Design review of a nanobody against an MPN domain-containing protein

The starting design was a 117-residue nanobody (VHH), modelled with its three CDR loops and part of its framework against an MPN domain-containing protein from a Verrucomicrobiota bacterium. The target sequence may be a single domain of that protein.

Target sequence: MREALGAEAVYALVVVHNHPSGDPAPSPADLEFTRKLRDGAKVVGVLLQDHVIIGVAREGRSGYYSFKEAGYL

Starting nanobody: QVQLQESGGGLVEAGGSLRLSCLGSGLISSFNPVGWFRQAPGKEREFVASINMRTGILNYADSVKGRFTISRDNAKNTVYLQMSSLKPEDTAVYYCAGLDPDYDLVWGQGTQVTVSS

Predicted starting complex, target first:
């Protein structure tokens, strides 16, 4: 059971996972997981700050995909 | 709830181009982000491209980078996917998707793209 602290404290969460392929592009399942995770975190008073998929950096591609940067969060 | 509808699919020869359109039944700018996914026969639906409707940040799958361009035209209430240098492996049903203000993921019905060799 979580104690209420009013507006003085904010708990935040960043979730990270990798794709074995090295491609950080999100799947439809990743999108739905992120939606559900955001909703679940909100219920318990936690801010889902970001969800980041880690891949392999290559020329013309960063090695990660950020759901916050993409606009999902 | 605003619905999304794709158009512009068809049959095209390898090396050719097509432009797909995603039109909202209401303001497409109310979604953030808006993007494209595709599903080839027997395969899972995969990410193609997306645009952050607030910041303009674009994302592309490795397989389409340099060949496809996502863009928007707010005056026409449309998000586009310009596809060029098409390959047989681009053959798929293309879906537009967006996250609405109620945080629901909305998918269109899809448009078929077939690339012949």
């Amino acid at each position: 059971m979580r104690e209420a602290l009013g507006a003085e404290a904010v708990y935040a969460l960043v979730v990270v996972h990798n794709h074995p392929s090295g491609d950080p592009a999100p799947s439809p399942a990743d999108l739905e997981f992120t939606r559900k995770l955001r909703d679940g975190a909100k219920v318990v008073g936690v801010l889902l700050q970001d969800h980041v998929i880690i891949g392999v950096a290559r020329e013309g591609r960063s090695g990660y995909y950020s759901f916050k940067e993409a606009g999902y969060l | 709830q605003v619905q999304l509808q794709e158009s512009g699919g068809g049959l095209v020869e390898a090396g050719g181009s097509l432009r797909l359109s995603c039109l909202g039944s209401g303001l497409i700018s109310s979604f953030n982000p808006v993007g494209w996914f595709r599903q080839a026969p027997g395969k899972e639906r995969e990410f193609v491209a997306s645009i952050n409707m607030r910041t303009g940040i674009l994302n592309y799958a490795d397989s389409v980078k340099g060949r496809f361009t996502i863009s928007r035209d707010n005056a026409k209430n449309t998000v586009y996917l310009q596809m060029s240098s098409l390959k047989p492996e681009d053959t798929a049903v293309y879906y537009c998707a967006g996250l609405d203000p109620d945080y629901d993921l909305v998918w269109g019905q899809g448009t078929q793209v077939t690339v012949s060799s």

Residues are numbered sequentially along each chain, not by an antibody scheme. All structures, and the effect of every mutation, were computed rather than measured.

The binder's framework residues F37, R45 and W107 gathered around target P28, with F37 also reaching target L31, while binder F47 covered target A25 and P26. Binder D62 formed a salt bridge with target R61 despite lying near target D23, and binder K65 hydrogen-bonded to the backbone of target G60.

CDR1 and CDR2 faced the target's C-terminal end. Binder N32 lay against target G71, and binder P33 against target A70, G71 and Y72. Binder N52 engaged target E69 and A70, and binder N59 rested on target Y65. In CDR3, L99, Y103 and D104 converged on target R35, while binder L105 touched target L31. Each variant was made from, and compared with, the best design so far, called the baseline.

N52H in CDR2 was called far worse than the baseline in the prediction. The asparagine had hydrogen-bonded to the backbone of target E69 and rested against target A70. With histidine, the binder could not be placed reliably, so there were no new contacts to read. A plausible inference is that the bond depended on the reach and angle of a small amide, which a bulkier ring could not reproduce.

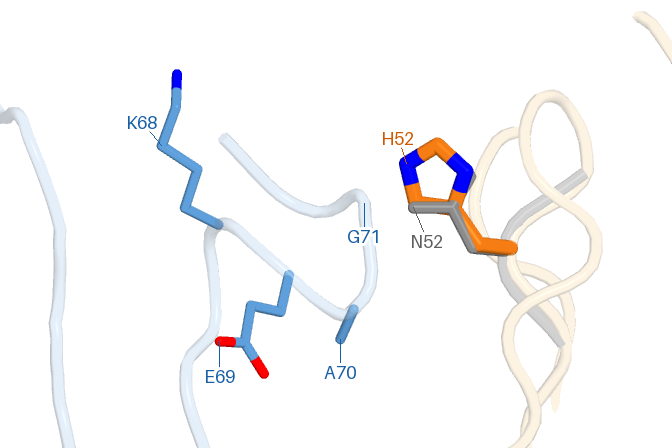
Binder N52H laid onto the baseline pose, with the old side chain in gray, the new one in orange and target K68, E69, A70 and G71 in blue. These views use one predicted model apiece and draw its polar contacts as dashes; a bond that most other predictions lack is treated as absent in the text.

With P33E in CDR1, the binder was predicted to hold the target far more loosely. Proline had fitted against target A70, G71 and Y72, whereas the glutamate variant had no dependable pose. Proline offers a compact nonpolar ring and restricts its own backbone, so replacing it may have cost both the fit and the shape of the loop.

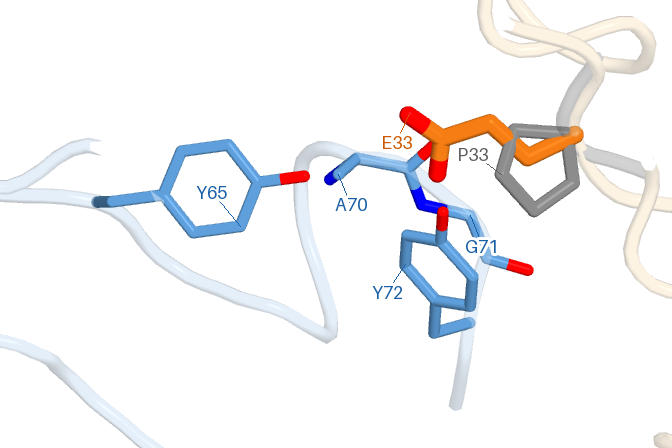
Binder P33E laid onto the baseline pose, beside target Y65, A70, G71 and Y72.

P33Q made the binder's predicted binding far worse. Nothing trustworthy emerged in place of the proline's contacts with the target's C-terminal end. Glutamine is about the size of glutamate but neutral, so negative charge alone was unlikely to explain the previous result.

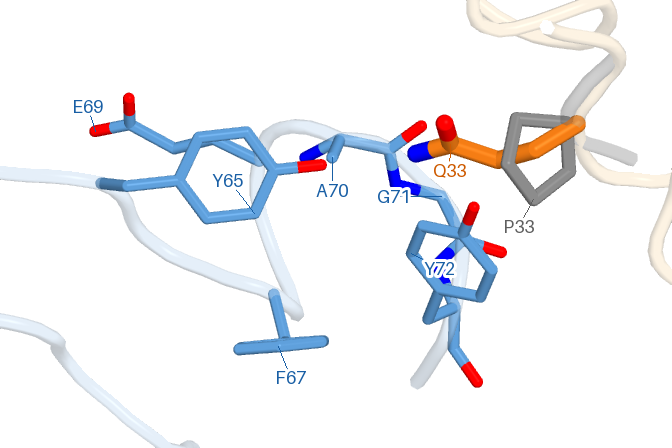
Binder P33Q superimposed on the baseline pose, with target Y65, F67, E69, A70, G71 and Y72.

D104R in CDR3 likely gave a far poorer binder than the baseline. The aspartate had formed a salt bridge with target R35, and the variant's position on the target was uncertain. Reversing the charge presumably replaced an attraction with repulsion between arginines, while adding a much longer side chain.

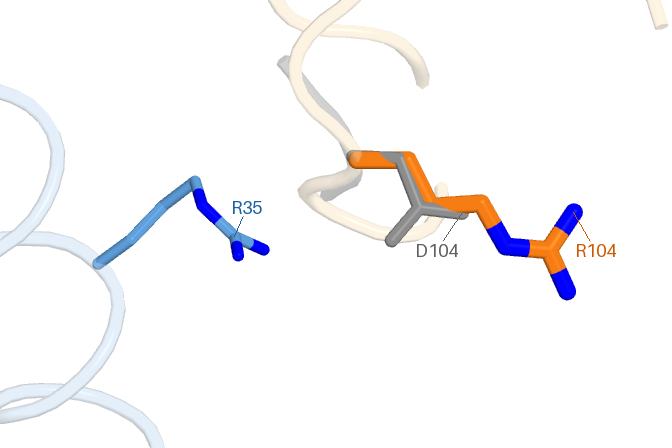
Binder D104R laid onto the baseline pose, next to target R35.

P33V, set against the baseline, was predicted to be far weaker. Valine is small and nonpolar and might have covered target A70, G71 and Y72 as proline had, yet the complex could not be modelled with confidence. This suggested that the position needed proline's particular shape or backbone restraint, beyond simple hydrophobicity.

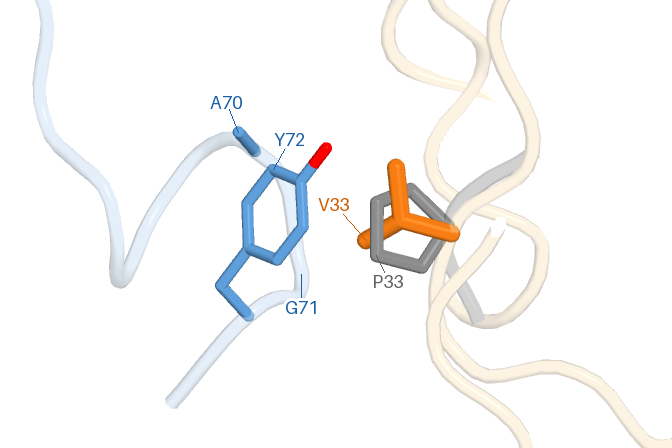
Binder P33V overlaid on the baseline pose, with target A70, G71 and Y72.

I57S in CDR2 was likely a large setback. The isoleucine had only grazed target E69, yet the serine variant had no reliable placement. The contacts did not explain so large a loss. Possibly the branched, nonpolar side chain helped support CDR2 itself.

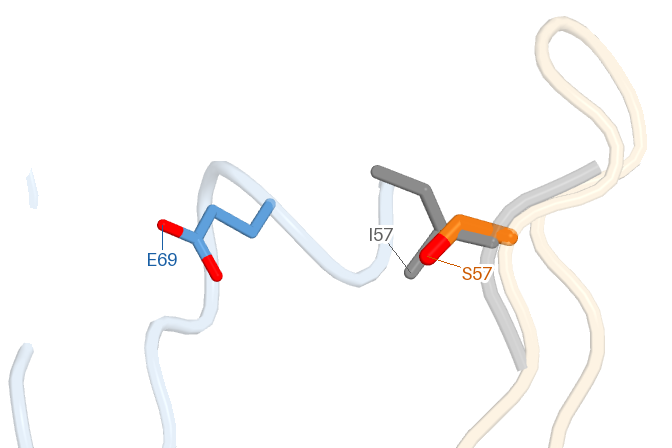
Binder I57S laid onto the baseline pose, near target E69.

For L105H in CDR3, the computed call was no real difference. Histidine kept the leucine's contact with target L31, added a hydrogen bond to that residue's backbone, and reached target R35 and Y72. Meanwhile, target R35 lost its packing with binder L99 and its hydrogen bond to the backbone of binder Y103. The gains and losses may have cancelled, and the starting design remained the baseline.

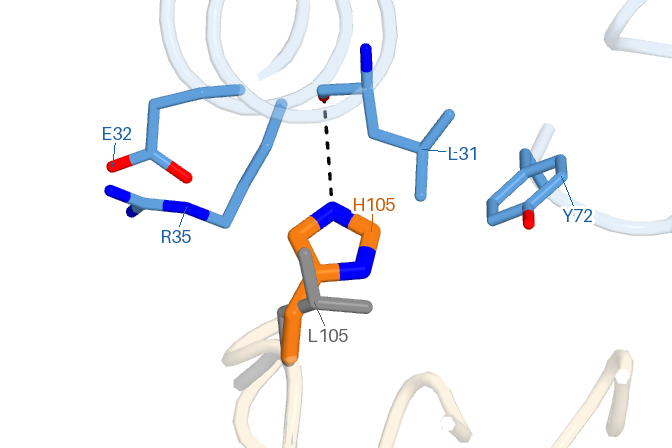
Binder L105H with target L31, E32, R35 and Y72.

Once P33S was introduced, the binder was expected to bind more loosely. The drop was less severe than with the earlier replacements, but again no credible pose showed what became of the contacts with target A70, G71 and Y72. Since serine is small, crowding seemed a less likely common cause than the loss of proline itself.

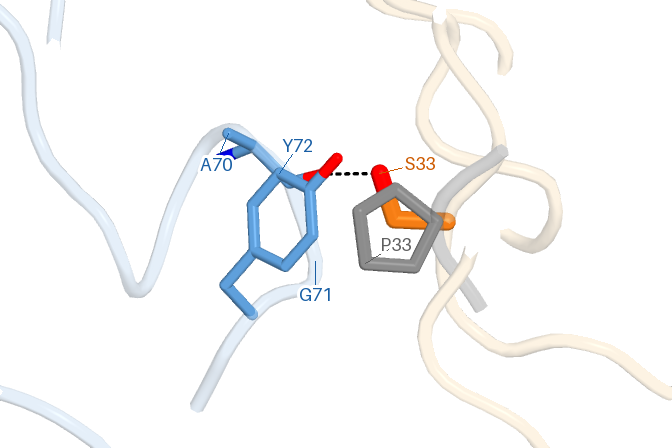
Binder P33S with target A70, G71 and Y72.

G35I in CDR1 made the nanobody bind better in the prediction. Glycine, which has no side chain, had made no consistent contact, whereas isoleucine packed against target Y72. Target Y65 also gained packing from binder F47 and a hydrogen bond from binder S50. The added nonpolar bulk probably filled a space beside the aromatic ring of target Y72 and helped the neighbouring surface settle. G35I was carried forward into the baseline.

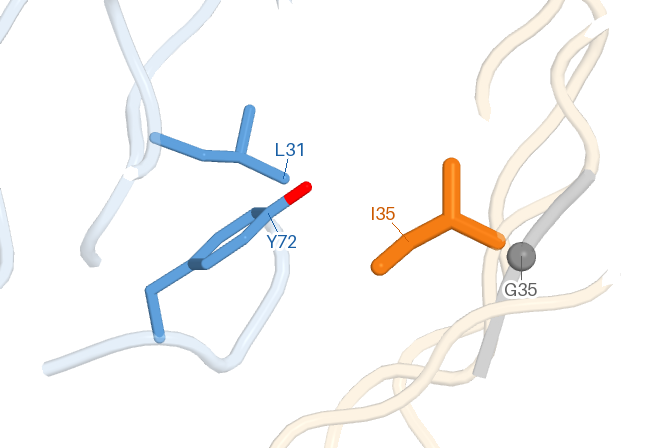
Binder G35I with target L31 and Y72.

L99R in CDR3 was likely a poorer binder than this new baseline. Leucine had lain against target R35 and Y72. Arginine still touched target Y72 and bonded to its backbone, but it gave up target R35 and brought a positive charge near target R38. The backbone hydrogen bond from binder Y103 to target R35 also disappeared. Lost packing and charge repulsion apparently outweighed the new bond.

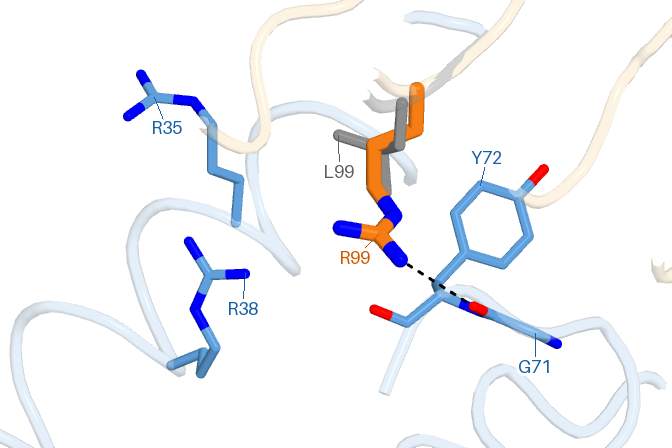
Binder L99R with target R35, R38, G71 and Y72.

L99A was computed to be weaker than the baseline. Alanine retained the contact with target Y72 but not with target R35, and binder Y103 again lost its backbone bond to that arginine. No charge was added this time, which suggested that leucine's ability to span both target residues mattered in its own right.

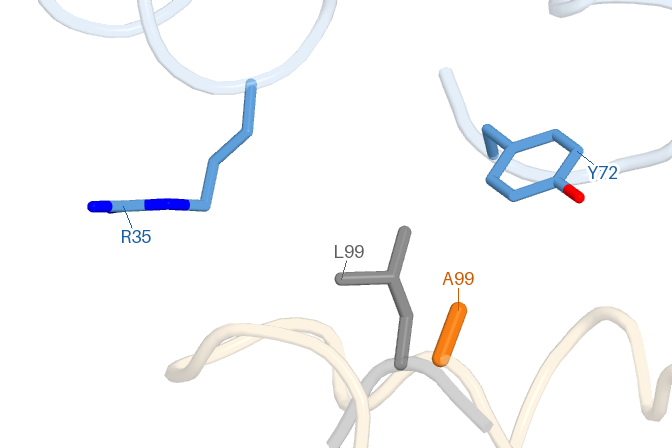
Binder L99A with target R35 and Y72.

P33S, now on the baseline carrying G35I, was likely a large setback. Here the proline had rested on target G71 and Y72, and serine once more left the binding arrangement unresolved. The extra packing from binder I35 evidently did not make the proline dispensable.

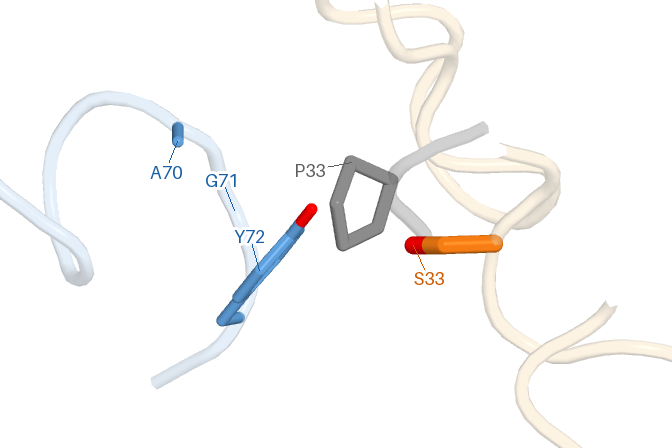
Binder P33S in the G35I background, with target A70, G71 and Y72.

S50T in CDR2 drew a computed call of worse. Serine had hydrogen-bonded to target Y65, while threonine only brushed target Y65 and Y72. Both side chains carry a hydroxyl, but threonine's extra methyl group may have turned it away from its partner. Serine was retained.

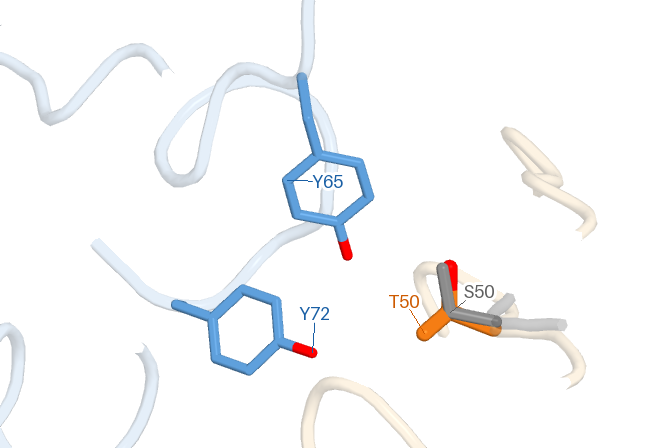
Binder S50T with target Y65 and Y72.

With L105D in place, the binder was predicted to bind far more loosely. Aspartate gave up the leucine's packing on target L31 and formed a salt bridge with target R35, but binder D104 lost its own bridge to that residue. Binder I35 switched from target Y72 to target L31, and binder Y103 came away from target R38. The salt bridge had thus merely changed hands. As histidine had kept the contact with target L31 and been tolerated, covering that leucine seemed to be this position's main job.

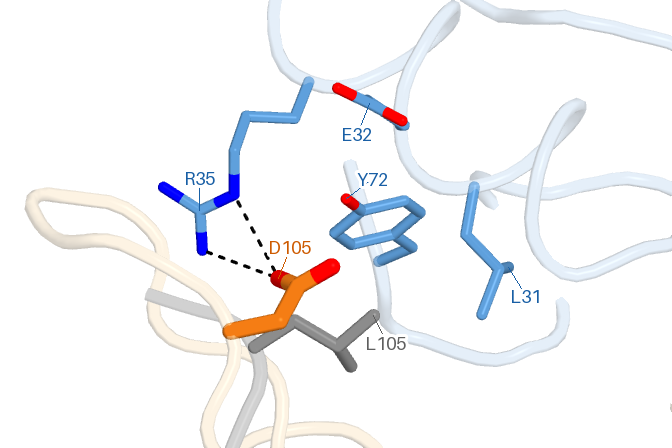
Binder L105D with target L31, E32, R35 and Y72.

Y103N in CDR3 made the modelled binding better. In the baseline, tyrosine had packed against target R35, R38 and Y72 and bonded to the backbone of target Y72. Asparagine let go of target R38 and Y72 but kept both the packing on target R35 and the bond from its own backbone to that residue. It added hydrogen bonds to the backbone of target R35 and to target D39. A short neutral amide, able to donate and accept hydrogen bonds, appeared to suit this polar helix face better than a large ring. Y103N joined G35I in the baseline.

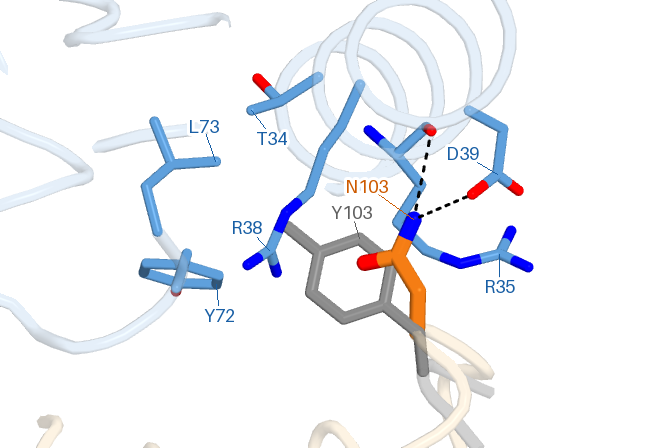
Binder Y103N with target T34, R35, R38, D39, Y72 and L73.

L99R, repeated in this updated binder, was likely poorer than the baseline. Arginine touched target Y72 and bonded to the backbones of target G71 and Y72, but binder N32 lost its own bond to the backbone of target G71. As before, the leucine's packing on target R35 was gone and the new charge sat near target R38. The same liabilities seemed to apply with either residue at binder position 103.

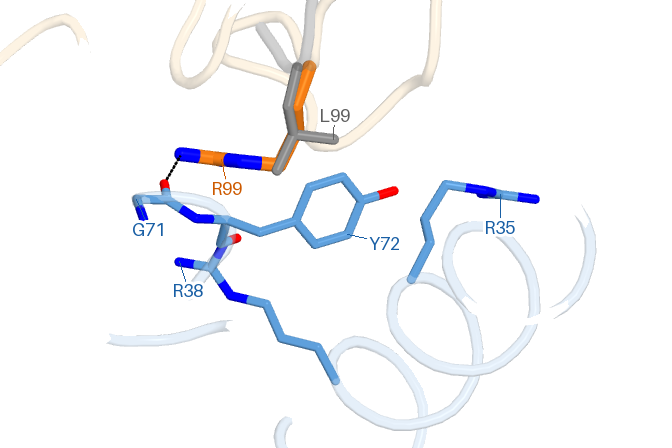
Binder L99R in the G35I+Y103N background, with target R35, R38, G71 and Y72.

N59I in CDR2 was predicted to be roughly equivalent to the baseline. Isoleucine stayed against target Y65, as asparagine had, and extended to target A70, while the hydrogen bond between binder S50 and target Y65 was lost. The added nonpolar contact may have offset the missing bond. The mutation was not carried forward.

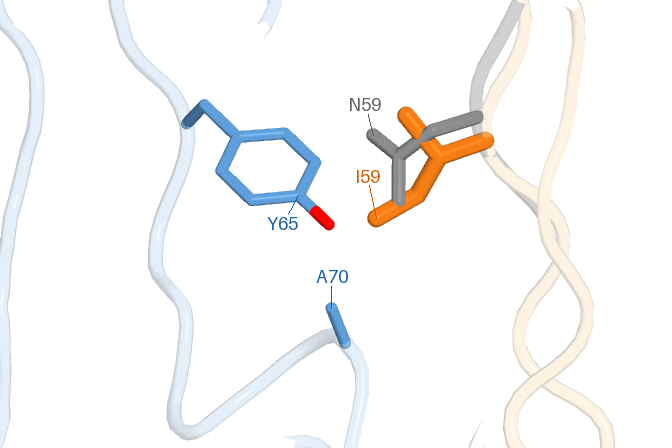
Binder N59I with target Y65 and A70.

N103E in CDR3 was likely a setback. Glutamate kept the bond from its own backbone to target R35 and gained packing and a salt bridge with target R38, while binder I57 settled against target E69. However, the asparagine's packing on target R35 was lost, along with its bonds to that residue's backbone and to target D39. The new negative charge also lay near target D39. Turning that hydrogen-bond partner into a repelling neighbour probably contributed to a loss that the salt bridge could not repay.

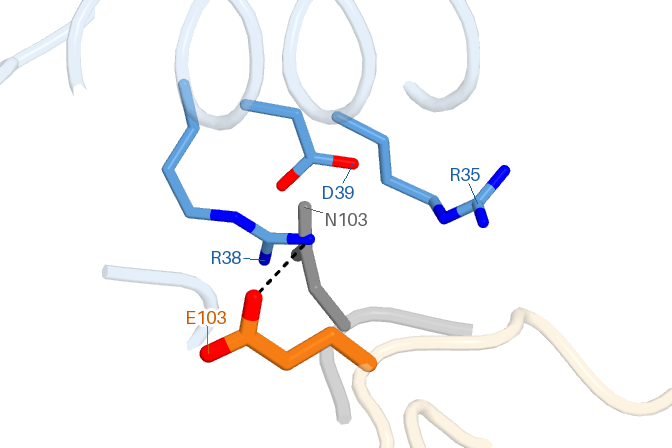
Binder N103E with target R35, R38 and D39.

The best design overall was G35I+Y103N. It was predicted to bind far better than the starting nanobody, with moderate confidence in the modelled interface.

Final nanobody: QVQLQESGGGLVEAGGSLRLSCLGSGLISSFNPVIWFRQAPGKEREFVASINMRTGILNYADSVKGRFTISRDNAKNTVYLQMSSLKPEDTAVYYCAGLDPDNDLVWGQGTQVTVSS

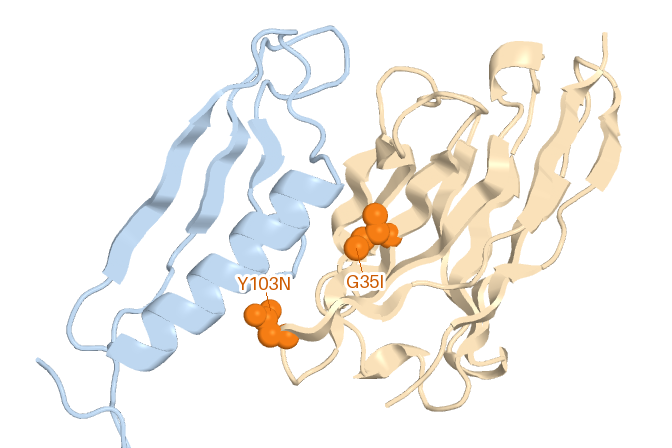
The whole final complex, with the target in pale blue, the binder in pale orange and the side chains changed by G35I+Y103N as orange spheres.

At the target's C-terminal end, the predictions favored close nonpolar packing around Y72, supplied by binder P33, I35 and L99. Every replacement tried for binder P33 or L99 lowered predicted binding. Small polar side chains were preferred nearby, with binder N52 bonding to the backbone of target E69 and binder S50 to target Y65. Binder I57 was favored over serine despite its slight contact, whereas binder position 59 accepted either asparagine or isoleucine.

Along the target helix, the predictions favored aspartate at binder position 104 to pair with target R35, a short neutral amide at binder position 103 to engage target R35 and D39, and a residue at binder position 105 that covered target L31, whether leucine or histidine. The framework contacts around target A25, P26, P28, G60 and R61 persisted, but their importance was not tested by mutation.

The predictions argued against enlarging binder S50 or N52, and against arginine at binder positions 99 or 104, close to the target's own arginines. They also disfavored acidic residues at binder positions 103 and 105, where new salt bridges came at the expense of existing packing and polar contacts.